# Designing a minibinder for the repressor NsrR

The target is the HTH-type transcriptional repressor NsrR from Mycobacteroides franklinii.

Target sequence: MQLTRFTDLGLRIVMRLAVEGPNAQLHTGDLAAQLCVSYTHATKVVARLSEIGAIESARGRHGGVCITRDGLDRRVGSLARKLERGDEVIDCDGDPPCPLRQSCRLRDALHSAQEAFFTHLDQWTVAEIARPAMERK

Starting minibinder: GRIPIDPRDLASLERILMQPGPASPAETREMGRIVDGNPAVKDLHLEVFREYGMYPSDPEINRAAERAFYRRLVAAQ

Predicted structure:
């Protein structure tokens, strides 16, 4: 299974901020430049991460973003699920409904594989994954 | 309404957003400084995003949104 570009960038931003810690800020333009994405793409993902509560924006003239305590303590799979917006691999119950709704075995297999991926990531918090990078200081 | 912006910053956004290729790392940082440093410009940038979709990761959609943002910023002068 492959994460969307949106989710991949969201995880990368959170990890980059986790290395800095909750008392440090990075500007969105700097994050975008460091991660080789457009300022526009980074801004969209930052907005979603703020909605989730994993990061917060500083207010004032120099605005930047920092990771929250909730963001550091968050399970990686939980964060990835919210960035993927919880969509199934196949949206059989969407509007319009998937024409293969009667093929429950394929839907169930794909859904289970997706859940196994996120459940595997739930064995770590954001802080735990970031810790080895912080040890290089 | 009118969106005040330093003419040099407007010229920088034109160069960054209307060039054929993607922004360099330095241009990306400069765009961030301009947009995040001006609340009215930031609000317009977010408004245009919502029209083009907050979640698409397609580089072409994001680039179209950036160029639409620039054109509306110019129209607001």
């Amino acid at each position: 299974m492959q994460l969307t570009r949106f989710t991949d960038l969201g995880l990368r931003i959170v990890m980059r901020l986790a290395v800095e810690g909750p008392n440090a800020q990075l500007h969105t333009g700097d994050l975008a430049a460091q991660l080789c994405v457009s300022y526009t793409h980074a801004t969209k993902v930052v907005a979603r991460l703020s909605e989730i509560g994993a990061i917060e924006s500083a207010r004032g003239r120099h605005g930047g973003v920092c990771i929250t305590r909730d963001g550091l303590d968050r399970r990686v799979g939980s964060l990835a699920r919210k960035l993927e917006r919880g969509d199934e691999v196949i949206d059989c119950d969407g509007d319009p409904p998937c024409p293969l709704r009667q093929s429950c075995r394929l839907r169930d297999a794909l859904h289970s594989a997706q859940e196994a991926f996120f459940t595997h990531l739930d064995q770590w918090t954001v802080a735990e994954i970031a810790r080895p990078a912080m040890e290089r200081k | 309404g009118r969106i005040p912006i330093d003419p040099r910053d407007l010229a920088s956004l034109e160069r960054i957003l209307m060039q054929p290729g993607p922004a360099s790392p330095a241009e990306t940082r400069e765009m961030g400084r301009i947009v995040d440093g001006n609340p009215a410009v930031k609000d317009l940038h977010l408004e245009v995003f919502r029209e083009y979709g907050m979640y698409p990761s397609d580089p072409e959609i994001n680039r179209a949104a950036e160029r639409a943002f620039y054109r509306r910023l110019v129209a607001a002068q």

Every structure and outcome here comes from computer prediction, with nothing measured in the lab.

## Helix 4 and the loop before it

The first trial is E66K. The binder's E66, in helix 4, rests against the target's T40 and hydrogen bonds to it. Here's the takeaway: predicted binding deteriorates sharply. The variant has no reliable docked structure, perhaps because lysine reverses the charge and cannot accept a hydrogen bond as glutamate can.

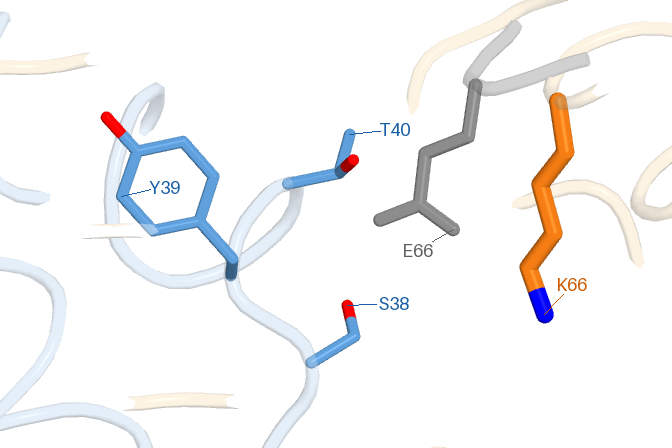
E66K beside target S38, Y39 and T40, with the old side chain in gray, the new one in orange and target residues in blue. Here and below, any dashes link polar atoms that lie close in one sampled model; the discussion ignores those that don't recur across predictions.

Y55I replaces a loop tyrosine that lies against the target's F6, R48 and R85. Under this substitution, predicted affinity hardly moves. Isoleucine only grazes F6, and the binder's G53 loses its backbone hydrogen bond to target K44, so these contacts seem dispensable. The starting sequence remains the working design.

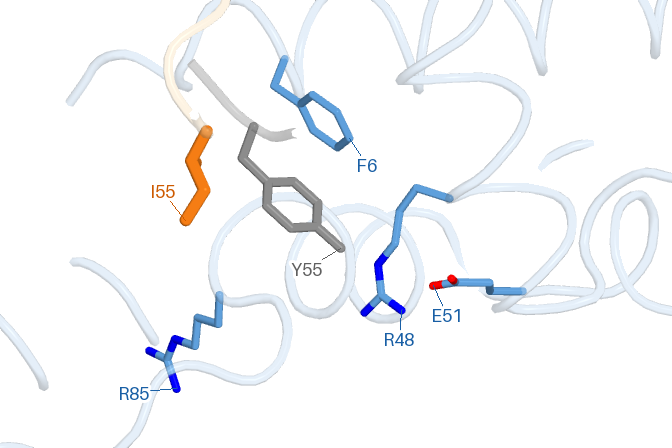
Y55I with target F6, R48, E51 and R85.

## The helices around the target's Y39 and T40

D36L removes a helix 2 aspartate that both packs against and hydrogen bonds to target Y39. The binding outlook is likely negative, by a wide margin. No convincing complex emerges. Leucine's side chain cannot hydrogen bond, which suggests that a polar partner for Y39 matters here.

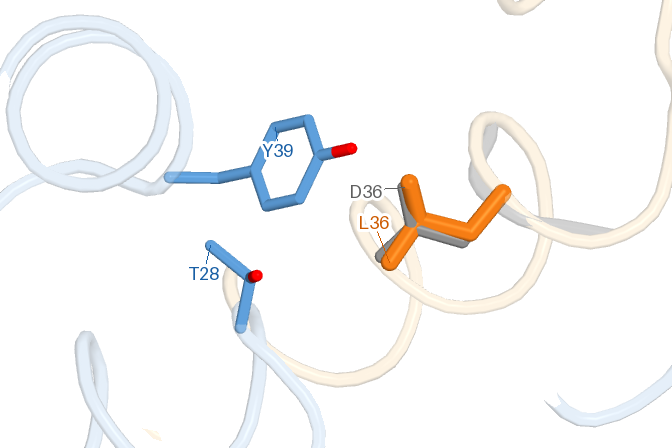
D36L overlaid on the earlier design's pose, near target T28 and Y39.

T28I alters a binder threonine in helix 2 that nestles against the target's A32, A33 and Y39. The change is predicted to hurt binding. Isoleucine touches the same three residues, so the contacts leave the decline unexplained.

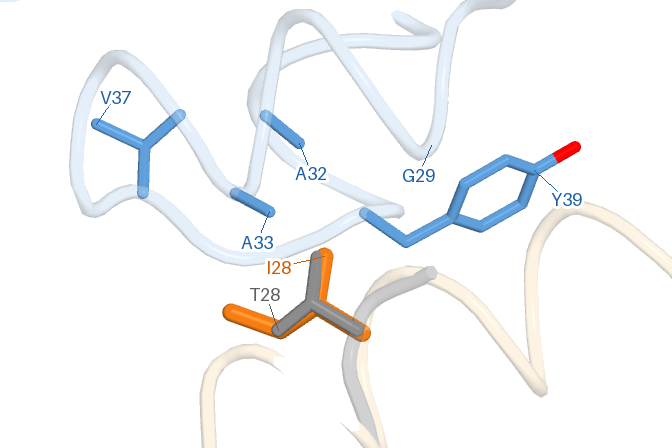
T28I with target A32, A33, V37 and Y39.

E66D shortens the acidic side chain that meets target T40. The takeaway is that modelled binding holds steady. Aspartate gives up the packing but keeps the hydrogen bond and the negative charge, which appear to count for more than length. The working design keeps glutamate.

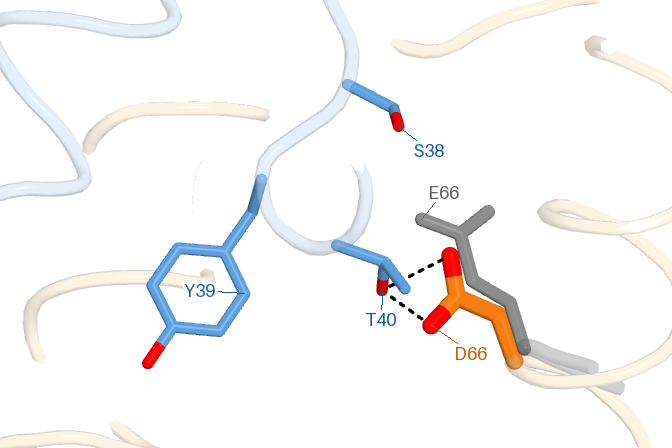
E66D beside target S38, Y39 and T40.

H45Y swaps a helix 3 histidine that touches the target's Y39, T40 and T43 and hydrogen bonds to T40. With this substitution, computed affinity moves downward. Tyrosine keeps the hydrogen bond but no longer packs against T40. The binder also loses R29's packing on target D30, K42's hydrogen bond to target Y39 and F49's contact with target T43. The longer, hydroxyl-tipped ring may nudge its neighbors out of place.

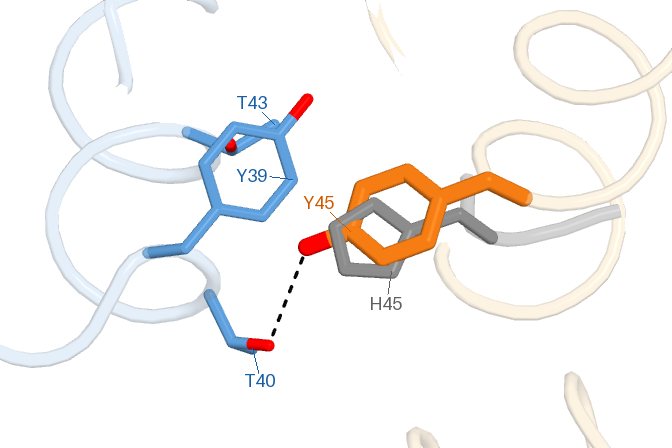
H45Y with target Y39, T40 and T43.

G32D adds a side chain to helix 2, where glycine just brushes the target's G29 and Y39. The binding outlook is likely to be strongly negative. The binder no longer docks with any certainty. Space may be tight here, and a charge pressed against the target would be costly to strip of water.

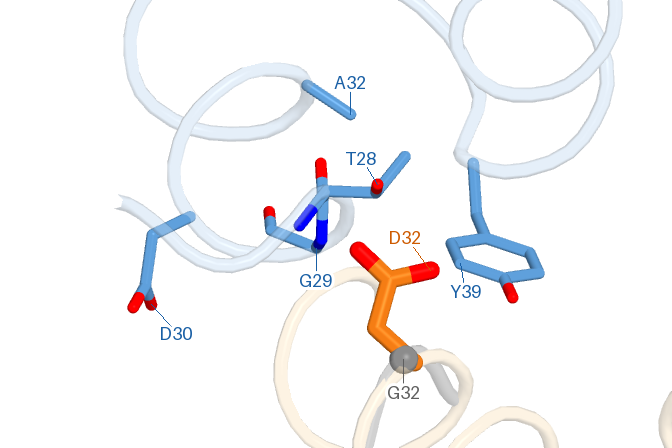
G32D overlaid on the earlier design's pose, near target G29, D30 and Y39.

E66Q turns the glutamate bonded to target T40 into an amide of nearly the same shape. The change is expected to hurt binding badly, and it leaves no dependable pose. Glutamine can still hydrogen bond, so the missing negative charge is the likely cause. T40 lies near the start of a target helix, where acidic groups are often welcome.

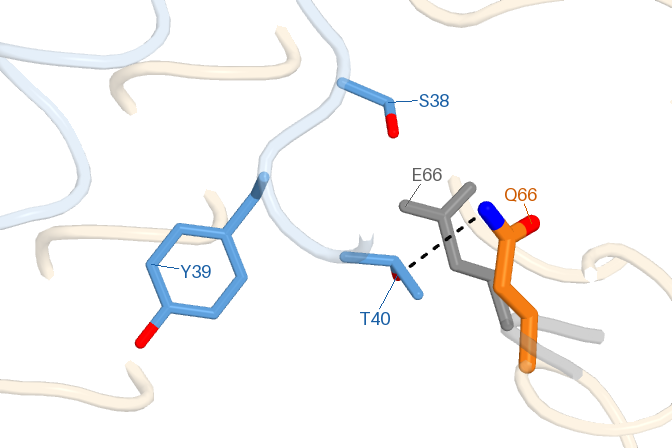
E66Q beside target S38, Y39 and T40.

## The loop and the helices that flank it

P56D replaces a loop proline that makes only glancing contact with target K44. The takeaway here is that predicted binding improves. D56 forms a backbone hydrogen bond to K44, although the binder's R29 stops packing on target D30 and its K42 loses the bond to target Y39. Removing the proline ring may let the loop settle, and a negative charge plausibly suits the nearby lysine. P56D joins the working design.

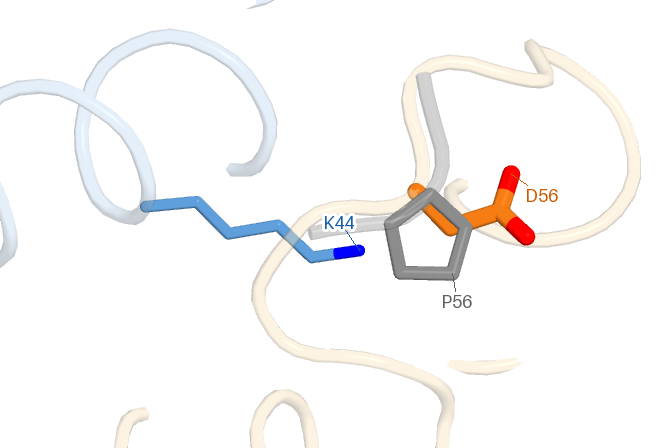
P56D next to target K44.

Y55E puts an acid in place of the ring that touches the target's F6, R48 and R85. Predicted affinity stays about level with the new working design. Glutamate keeps the F6 contact and forms a salt bridge with R48, while the R85 contact goes and the binder's M54 leaves target A47. The gains and losses may cancel, or this position may simply matter little. Tyrosine stays.

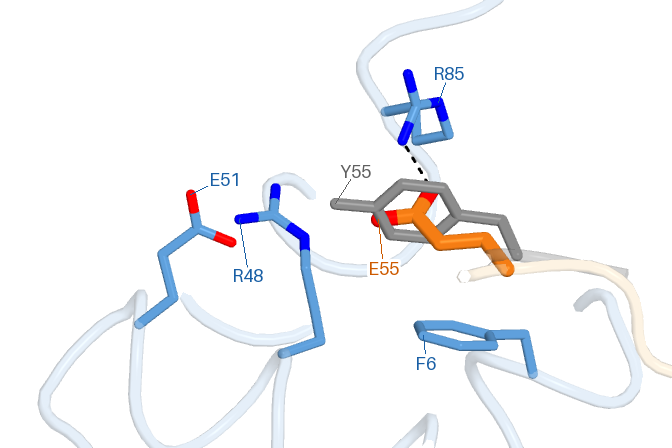
Y55E with target F6, R48, E51 and R85.

E66L offers a hydrophobic side chain where glutamate hydrogen bonds to target T40. The binding outlook is likely very poor, with no trustworthy placement on the target. Leucine, like lysine and glutamine, lacks the carboxylate that glutamate and aspartate share, strengthening the case that this position needs an acid.

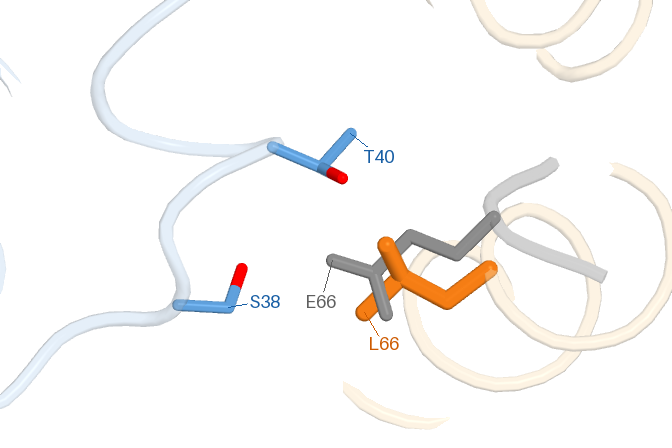
E66L beside target S38 and T40.

F49L trims a helix 3 phenylalanine that, in the working design, lies against the target's T40, T43 and K44. The change is predicted to help binding. Leucine touches the same three residues. Elsewhere, the binder's R29 regains its packing on target D30, K42 bonds to target Y39 again and N62 now packs against target T40, though M54 loses target A47. A smaller hydrophobic side chain may let the helices seat more snugly. F49L is carried forward alongside P56D.

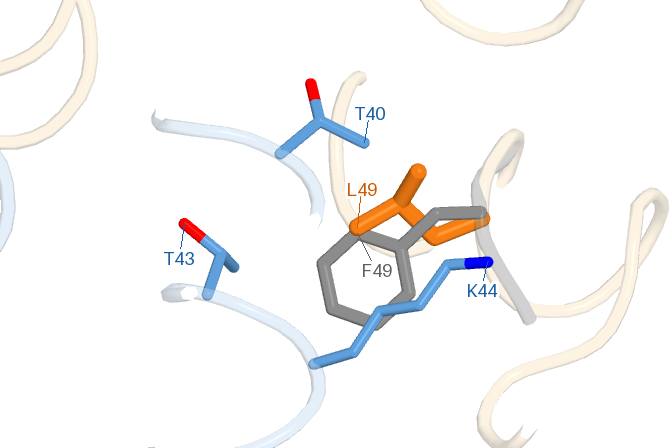
F49L with target T40, T43 and K44.

H45F replaces the histidine that packs against the target's Y39, T40 and T43 and hydrogen bonds to T40. The takeaway is that computed binding barely changes. Phenylalanine keeps all three packing contacts, but the T40 bond goes, as does the one from binder K42 to target Y39. Ring fit seems more important than hydrogen bonding, since tyrosine, tried on the starting design, kept the T40 bond and fared worse. Histidine is retained.

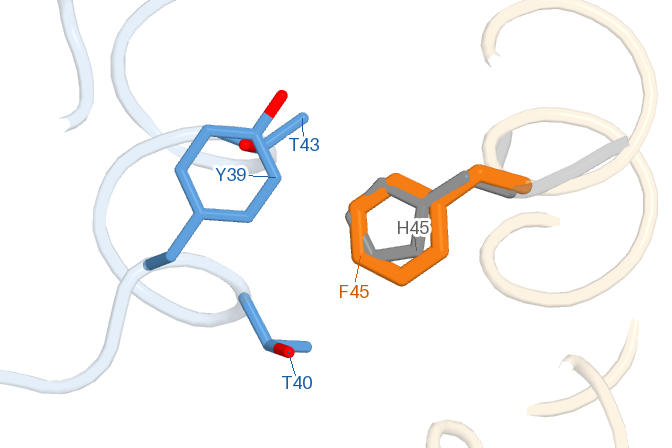
H45F with target Y39, T40 and T43.

Y55H shrinks the ring that meets the target's F6, R48 and R85 and now also hydrogen bonds to R85. Under Y55H, modelled affinity is essentially unmoved. Histidine touches F6 and R48 but not R85, and the binder's R29 no longer packs on target D30. With isoleucine and glutamate also tolerated, this position looks permissive. The working design is unchanged.

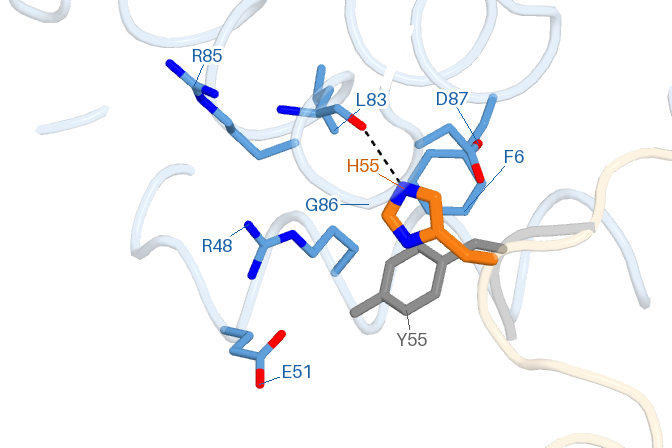
Y55H among target F6, R48, E51 and R85.

## The face of helix 2

M31D replaces a binder methionine that leans on target Y39. The binding outlook is likely far worse. The prediction finds no credible bound arrangement, probably because a short, charged side chain cannot cover the aromatic ring as methionine does.

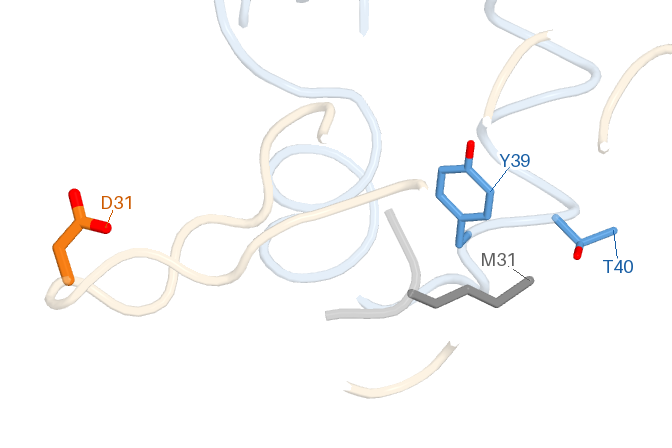
M31D overlaid on the earlier design's pose, near target Y39 and T40.

G32Y puts a large ring where the binder's glycine skims the target's G29 and Y39. This change is expected to hurt binding. Tyrosine packs against the target's H27, T28, G29 and Y39 and hydrogen bonds to H27, and the binder's S57 gains packing on target F6. However, the binder's D36 loses both its hydrogen bond and its packing with Y39, and R29 stops packing on target D30. Together with G32D, this suggests that a side chain here crowds the arrangement around Y39, outweighing any added contacts.

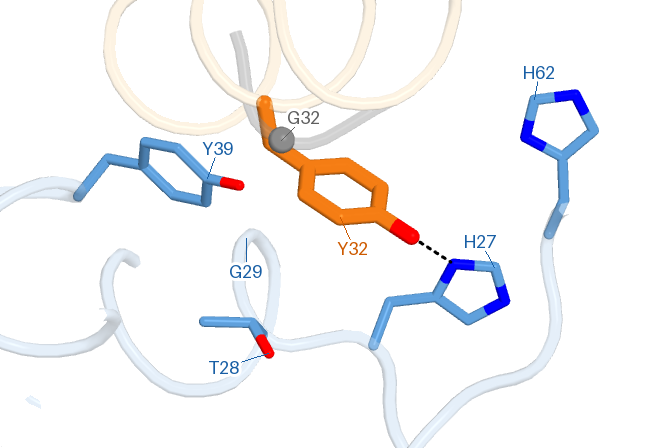
G32Y with target H27, T28, G29 and Y39.

## What NsrR wants from a binder

The best design is P56D + F49L. It is predicted to bind far better than the start, with a confidently modelled interface.

Final sequence: GRIPIDPRDLASLERILMQPGPASPAETREMGRIVDGNPAVKDLHLEVLREYGMYDSDPEINRAAERAFYRRLVAAQ

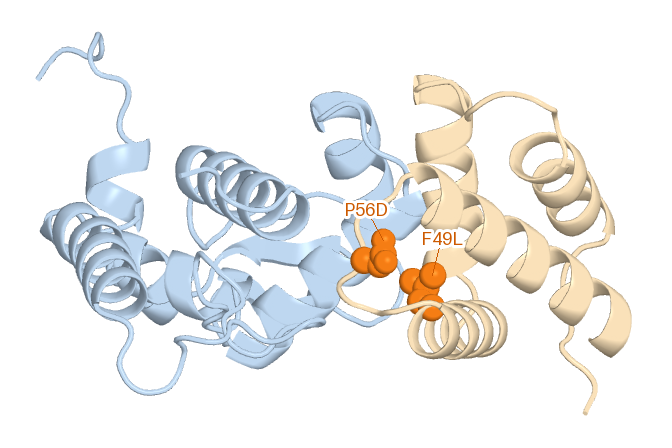
The final complex, with the target in pale blue, the binder in pale orange and the side chains changed by P56D + F49L as orange spheres.

The predictions favor a closely fitted helix 2 around the target's Y39: hydrophobic M31 against the ring, D36 as a hydrogen bond partner and glycine at 32 to leave room. At binder position 28, threonine is preferred to isoleucine.

Around the target's T40, they favor an acid at binder position 66, either glutamate or aspartate, and histidine or phenylalanine at 45. Near the target's K44, leucine is preferred to phenylalanine at 49, and aspartate to proline at 56. Position 55 accepts varied side chains despite tyrosine's extensive contacts.

The substitutions to avoid, by these predictions, are those that remove the negative charge at 66, put an acid at 31, make 36 hydrophobic, add charge or bulk at 32, or place tyrosine at 45.